# Binder swaps against a bacterial cyclophilin-like protein

The target was a bacterial cyclophilin-like domain-containing protein, or possibly one domain of it: MKTINGSRLTLLLFFLIGIMACKMDDNGAPSAAVPENSGNTEPDTASTKPLGNKLRIRVGATTFTATLLDNPTVTAFKTRLPMTVSMSELNGNEKLYNFPAGLPTNSANPRTINAGDLMLYGSTTLVLFYKSFPTSYSYTKLGQVDNPAGLEAALGSGSVTVSYDLQ

The starting design was an 84-residue minibinder: MSLKDFFLSLIESAESEEEAYAYYYFYYKFVEKGGKKAMKEKFENRKKNNPEEDPEYNKMSPEERLAMYKMDRKMEKYMEEQEQ

Predicted structure:
């Protein structure tokens, strides 16, 4: 276990002991979501830009395909694409990104997370899972990586840049 | 591991000063000021329900919301280890 630097911890311990008065007034940051997609879809005519349910996920030189569900949350998620974001690591099993503006939600407990699941926690937290495990948490499911083999290795153990776009 | 040690480990794991300050704030507000019972009740509610049902969560910045999710997911693991 890594020891916290004494100067940083000492400053924050002073805040905990008697001076926490000023941290309640954090200003909101402006929202900055500018997704681009083509809205042209014709039933019997080929579209030049697919608006399908396949999501391309790029991590470094590796590309994964995910299948998206058809729900209002996914519809809103698609308006944020394409996007390239830094995702933080958590617990050796998930990567996280927080949207500046929320998506619609319909949370349910999936009972089991599967590697490759793409989920929304609350209205703002995108979660890409890369391990399988039981859960008590509720999420709105967006989709799942079709073949998650190699996903953990590609994502690595720390923060990672991930690109998302429609195929 | 004690609850205080758990929060110290969160602070050590923080990827930014904003994240570290969020963990110190959560310890003060939820553990010291709010008490362990209230903290556990809010934790279970966020786990099972939409976190935006809590007005305090709605006041949080995106960075604080992300820190709270990280804390909650690690708290679940911590509580499992404490009960066994």
């Amino acid at each position: 276990m890594k020891t916290i630097n004494g100067s940083r911890l000492t400053l924050l311990l002073f805040f905990l002991i008697g001076i926490m008065a000023c941290k309640m007034d954090d200003n909101g940051a402006p929202s900055a979501a500018v997704p681009e997609n083509s809205g042209n879809t014709e039933p019997d005519t080929a579209s030049t830009k697919p608006l399908g349910n396949k999501l391309r996920i790029r991590v470094g030189a590796t590309t994964f395909t995910a299948t998206l569900l058809d729900n209002p949350t996914v519809t809103a998620f698609k308006t944020r694409l394409p996007m390239t974001v830094s995702m933080s690591e958590l617990n050796g099993n998930e990567k996280l990104y927080n949207f500046p503006a929320g998506l619609p939600t319909n949370s349910a407990n999936p009972r089991t997370i599967n590697a490759g699941d793409l989920m929304l926690y609350g209205s703002t937290t995108l979660v890409l899972f890369y391990k399988s495990f039981p859960t008590s948490y509720s999420y709105t499911k967006l989709g799942q990586v079709d073949n998650p083999a190699g996903l953990e290795a590609a994502l690595g153990s720390g923060s990672v840049t991930v690109s998302y776009d429609l195929q | 591991m004690s609850l205080k040690d758990f929060f110290l480990s969160l602070i050590e794991s923080a990827e930014s000063e904003e994240e570290a300050y969020a963990y110190y704030y959560f310890y003060y507000k939820f553990v010291e000021k709010g008490g362990k019972k209230a903290m556990k009740e809010k934790f279970e509610n966020r786990k099972k329900n939409n976190p935006e049902e809590d007005p305090e969560y709605n006041k949080m910045s995106p960075e604080e919301r992300l820190a709270m999710y990280k804390m909650d997911r690690k708290m679940e693991k911590y509580m499992e280890e404490q009960e066994q």

Binder helix 5 lay against target Leu90, Glu94, Leu96 and nearby aromatic residues. Helix 3 and the following loop reached target Tyr121, Gly122 and Ser138, while helices 1 and 2 met the target's hydrophobic N-terminal segment.

All structures and binding effects here were computed, and none is an experimental finding. Each design made swaps in the best binder so far, called the parent sequence.

## Helices 1 and 4

Glu12Asp + Lys59Ser left the binder's predicted hold tighter than that of the starting design. Neither position touched the target consistently before or after, so the contacts did not explain the gain. Both swaps entered the parent sequence.

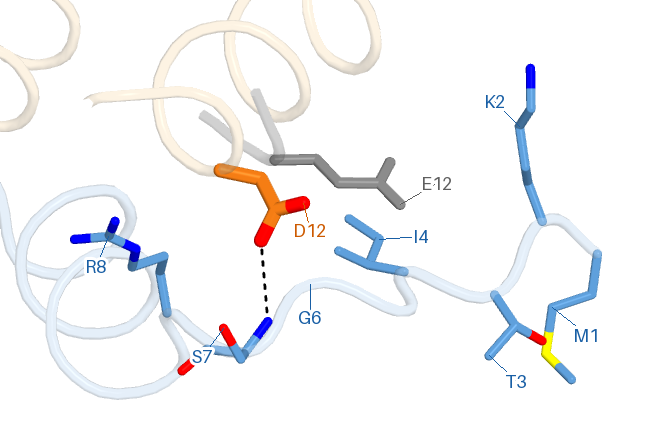
Glu12Asp near target Ser7 and Arg8, with the old side chain gray, the new one orange and target residues blue. In every panel, a dashed line is a polar contact in that particular model; the text follows the consensus of the predictions, so the two can differ.

## Helix 5 and the N-terminal helices

Adding Tyr69Glu + Lys74Tyr made predicted binding far weaker, and the pair was dropped. Binder Tyr69 had nestled among target Leu90, Leu96, Tyr121 and Val127, hydrogen bonding to Glu94 and Tyr139, while binder Lys74 leaned on target Leu90. The variant could not be placed reliably. Trading a ring for a negative charge near target Glu94 was a plausible cause, though neither swap was tested alone.

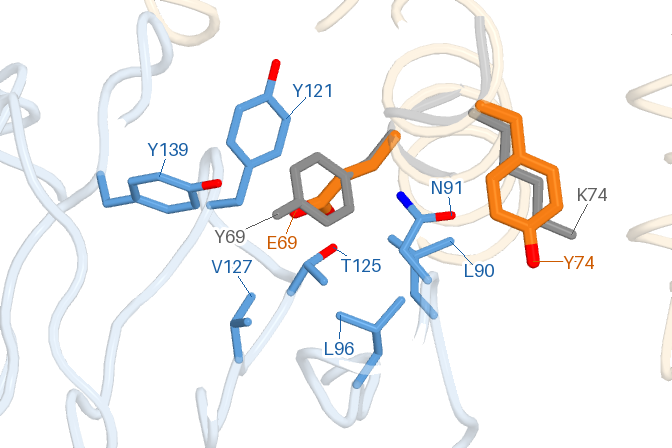
Tyr69Glu + Lys74Tyr laid onto the earlier pose, near target Leu90, Leu96, Tyr121 and Tyr139.

When we introduced Asp12Glu + Ala22Tyr, modelled binding stayed about level, and the parent sequence stood. Neither position had a lasting contact in either form. As the pose shifted, binder Tyr21 reached target Leu16, while binder Tyr69 and Asp72 lost packing against target Glu94 and Tyr137, respectively. These changes may have offset each other.

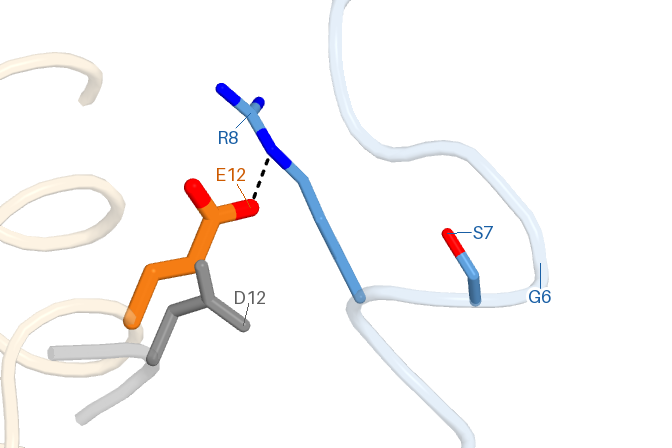
Asp12Glu beside target Gly6, Ser7 and Arg8.

What Arg65Glu + Arg73Glu did to computed binding was reduce it sharply, so neither was kept. Binder Arg65 had hydrogen bonded to target Ser123. Binder Arg73 had lain against target Leu90, Phe133 and Tyr137, making a backbone hydrogen bond to Asn91 and a salt bridge with Glu94. No dependable pose emerged, but reversing the charge probably turned that salt bridge into repulsion.

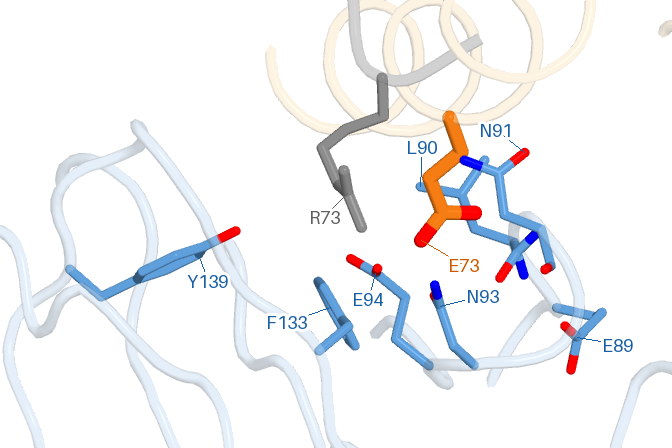
Arg73Glu laid onto the earlier pose, near target Leu90, Glu94 and Phe133.

Given Tyr28Phe + Arg73His, the design was expected to bind less well than the parent sequence and was set aside. Binder position 28 had no stable contact with either ring. Binder His73 still touched target Leu90 and Tyr137 but lost Phe133, Asn91 and the Glu94 salt bridge. Histidine, shorter and mostly neutral, probably lacked the necessary reach and charge.

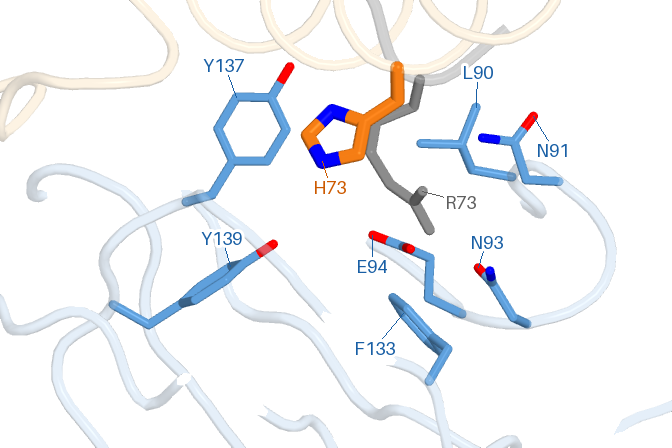
Arg73His among target Leu90, Glu94, Phe133 and Tyr137.

## The loop after helix 3 and the flanks of helix 5

The takeaway for Asp12Tyr + Pro51Thr was that predicted binding deteriorated, and both were discarded. Binder Tyr12 grazed target Leu9, where aspartate had lacked a partner. Binder Pro51 had rested on target Tyr121 and Gly122, whereas threonine only brushed Tyr121. The binder shifted, gaining backbone hydrogen bonds but losing the bond from its Glu52 to target Ser107. Proline's rigid ring may have held the loop in place.

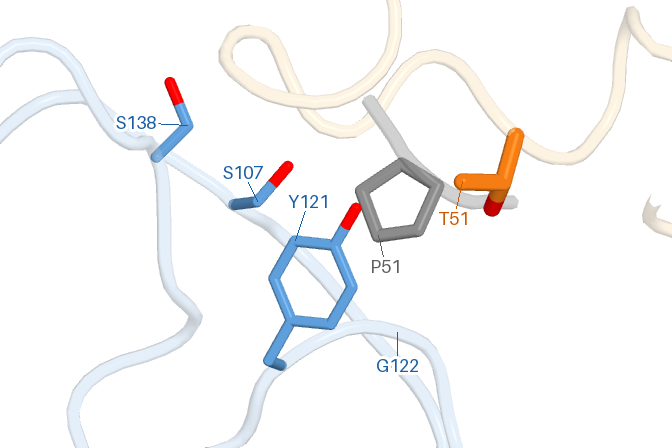
Pro51Thr near target Ser107, Tyr121 and Gly122.

Glu63Arg + Lys74Pro left the modelled hold much looser and was not retained. Binder position 63 skimmed target Asn98 either way. At binder position 74, packing against target Leu90 dwindled to slight contact with Leu90 and Asn91, and the pose moved. Proline lacks the amide hydrogen needed for helical hydrogen bonding, so it may have distorted helix 5.

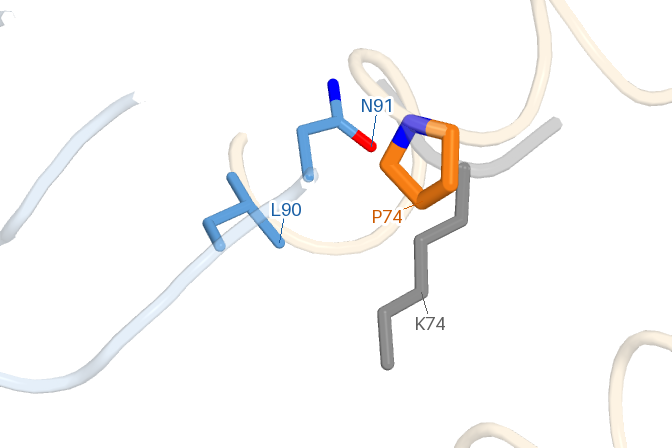
Lys74Pro beside target Leu90 and Asn91.

Adding Asn50Glu + Pro51Gln was predicted to weaken binding greatly, so the parent sequence stayed. Binder Asn50 had touched target Ser107 and hydrogen bonded to Ser138, and glutamate did neither. Binder Gln51 scarcely reached target Tyr121 and Gly122, and in the altered pose binder Glu52 lost its bonds to target Thr105 and Ser107. Removing Pro51 again seemed to unsettle the loop, although its share was uncertain.

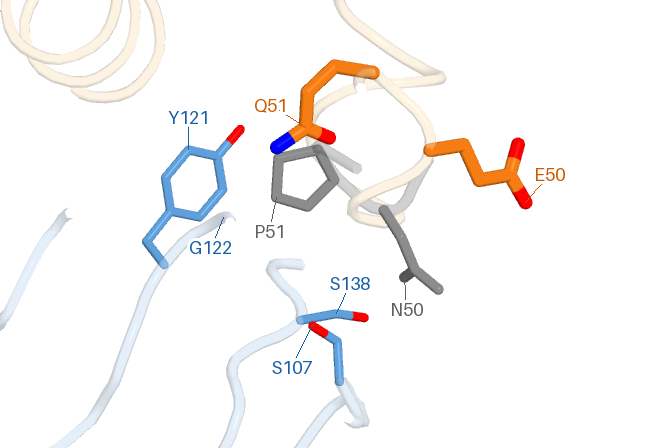
Asn50Glu + Pro51Gln near target Ser107, Tyr121, Gly122 and Ser138.

When we introduced Glu64Ile + Leu66Val, we saw looser computed binding, and neither swap went forward. Binder position 64 had no regular partner before or after. Binder Leu66 had spanned target Leu96 and Asn98, but valine reached only Asn98. The pose shifted, and binder Tyr69 lost packing against target Glu94. The shorter, branched side chain probably filled this hydrophobic patch less well.

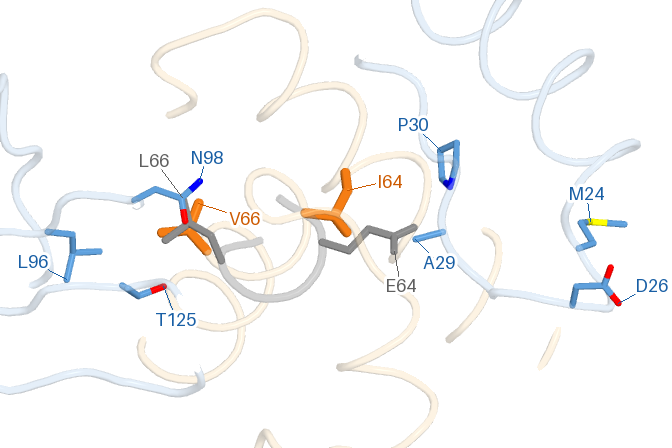
Glu64Ile + Leu66Val with target Leu96, Asn98 and Thr125.

## Helix 1, helix 3 and the loops

Met1Leu + Asp12Asn did essentially nothing to predicted binding and was not adopted. Binder position 1 remained without a steady contact, and Asn12 newly brushed target Leu12. Binder Tyr21 and Tyr24 gained packing against target Leu11 with no evident benefit. A negative charge at position 12 thus appeared dispensable.

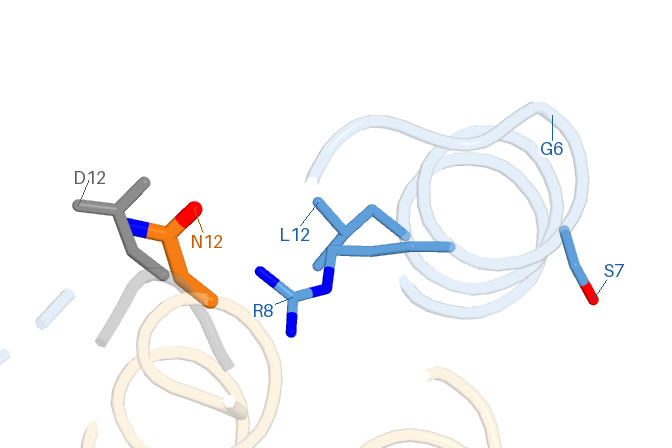
Asp12Asn near target Arg8 and Leu12.

Given Glu15Asp + Asn50Pro, the design was expected to surpass the parent sequence in binding, and it took over that role. Binder position 15 exchanged a hydrogen bond to target Ser159 for faint contact with Arg8 and Ser88. Binder Pro50 only grazed target Ser107 and Ser138, giving up asparagine's hydrogen bond. Elsewhere, binder Lys4 bonded to the backbone of target Phe15, binder Phe7 packed against that residue, and binder Leu8 met target Leu16. Better seating of helix 1, or a stiffer loop, may have outweighed the lost bonds, but neither swap could be credited alone.

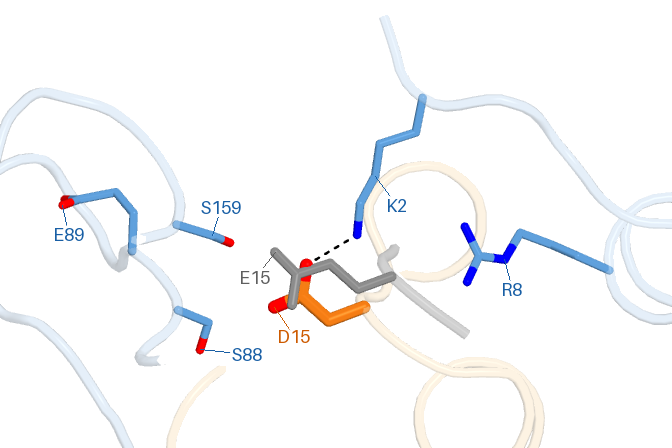
Glu15Asp near target Arg8, Ser88 and Ser159.

The takeaway for Ala14Glu + Phe43Ile was a steep fall in modelled binding, and the pair was rejected. Binder Ala14 had made a backbone hydrogen bond to target Arg8, which glutamate lost, while binder position 43 stayed in marginal contact with target Tyr137. The pose changed, and binder Lys4 and Phe7 left target Phe15. A larger, charged residue may have fitted poorly in the loop after helix 1.

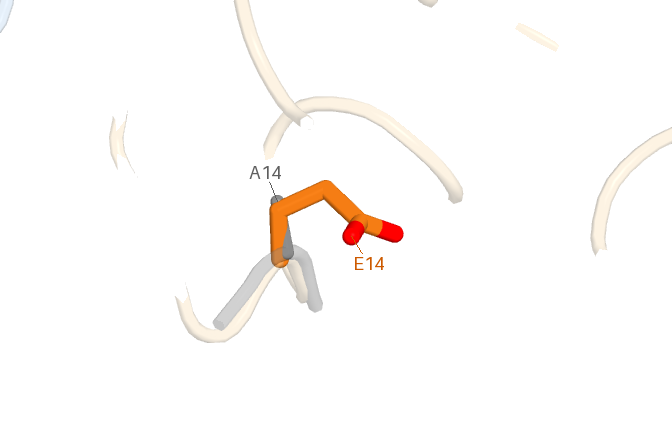
Ala14Glu, with the old binder laid onto the new pose and no target residue close enough to draw.

## Helices 2 and 5

Arg73Lys + Lys74Arg left the predicted hold looser, so the parent sequence was unchanged. Binder Lys73 kept the salt bridge to target Glu94 and added a hydrogen bond to Tyr139, but lost Phe133 and Asn91. Binder position 74 still met target Leu90, while contacts with target Leu11 and Phe15 thinned. Charge alone seemed insufficient at position 73, perhaps because arginine's flat end suits aromatic neighbors.

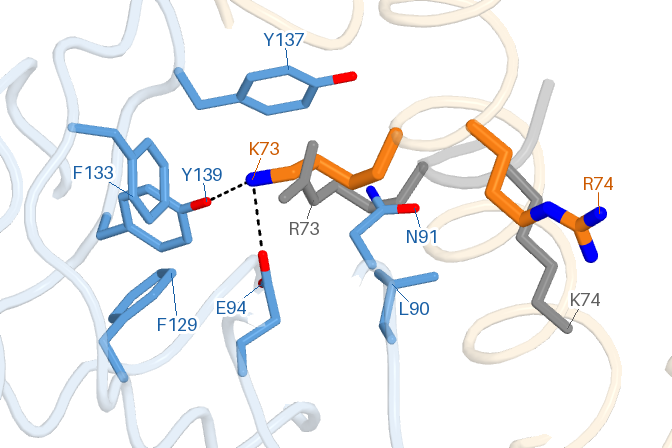
Arg73Lys + Lys74Arg among target Leu90, Glu94, Phe133 and Tyr139.

Adding Tyr21Met + Arg46Met made computed binding weaker, and neither was carried on. Binder Tyr21 had packed against target Leu11, Met24 and Pro30, whereas methionine hardly reached Leu11. Binder position 46 remained peripheral, and helix 1 lost contacts with target Phe15 and Leu16. The broad ring probably covered this hydrophobic surface better than a flexible chain could.

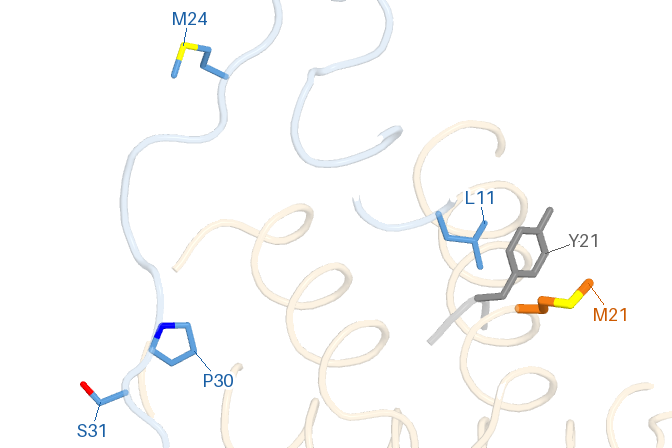
Tyr21Met near target Leu11, Met24 and Pro30.

When we introduced Glu17Pro + Lys33Gly, predicted binding loosened, and the design was dropped. Binder Glu17 had hydrogen bonded to target Asn5 and touched Ser7, and binder Lys33 had formed a salt bridge with target Asp26. Neither replacement held a contact, and the shifted binder lost some of its grip on target Phe15. Lost polar interactions and a less stable helix 2 were both possible causes.

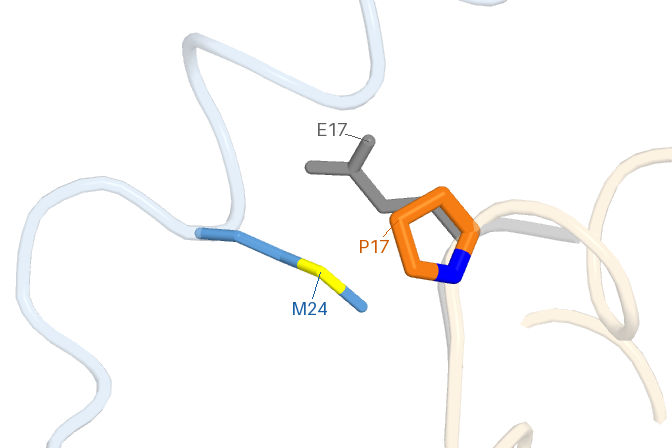
Glu17Pro near target Met24, with the old binder laid onto the new pose.

What Arg73Phe + Lys77Arg did to modelled binding was reduce it severely, and the parent sequence stood. Binder Phe73 kept packing against target Leu90 and Phe133 but lost Tyr137, Asn91 and the Glu94 salt bridge. Binder position 77 gave up a light touch on target Asn91, and binder Lys74 came off target Leu90. An aromatic ring apparently could not replace arginine's combination of packing and charge.

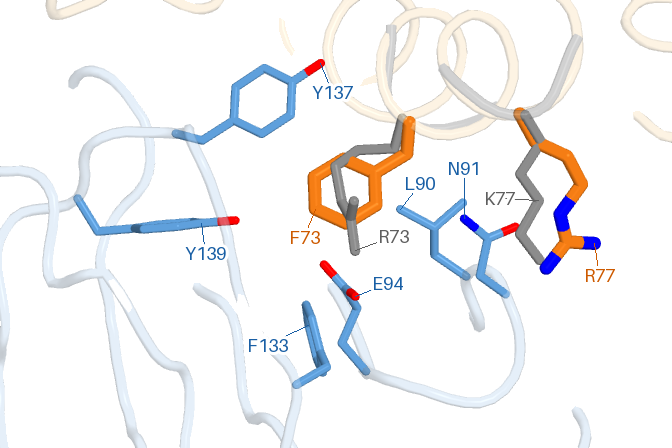
Arg73Phe + Lys77Arg near target Leu90, Glu94 and Phe133, with the old binder laid onto the new pose.

## The whole interface

The design with the best predicted binding, and a confidently modelled interface, carried Glu12Asp + Glu15Asp + Asn50Pro + Lys59Ser: MSLKDFFLSLIDSADSEEEAYAYYYFYYKFVEKGGKKAMKEKFENRKKNPPEEDPEYNSMSPEERLAMYKMDRKMEKYMEEQEQ

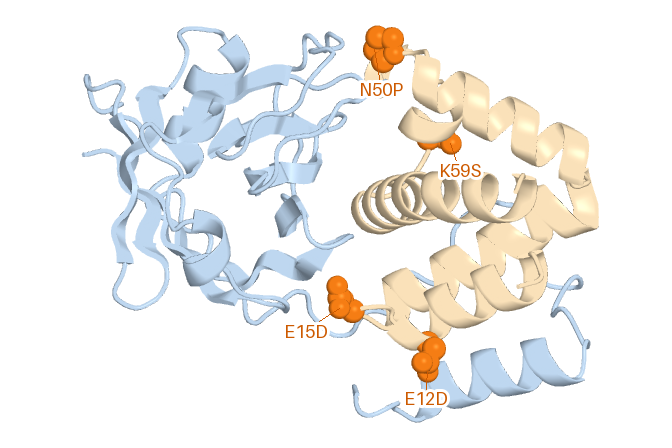
The final complex, with the target pale blue, the binder pale orange and side chains that differ from the start as orange spheres.

Because swaps came in pairs, lessons about single positions remained inferences. In binder helix 5, the predictions favored Tyr69 and Arg73, which combined hydrophobic packing with polar bonds to target Glu94, supported by Leu66 and Lys74 against the target's leucines. In the loop after helix 3, they favored a rigid Pro51 beside a hydrogen-bonding Glu52, and accepted Pro50.

Against the target's N-terminal segment, they favored aromatic or aliphatic side chains at binder Phe7, Leu8 and Tyr21, a small Ala14, and polar partners at Lys4, Glu17 and Lys33. They disfavored acids facing target Glu94, every tested replacement of binder Arg73 or Pro51, a shorter side chain at position 66, and proline or glycine at the helical contact positions tried.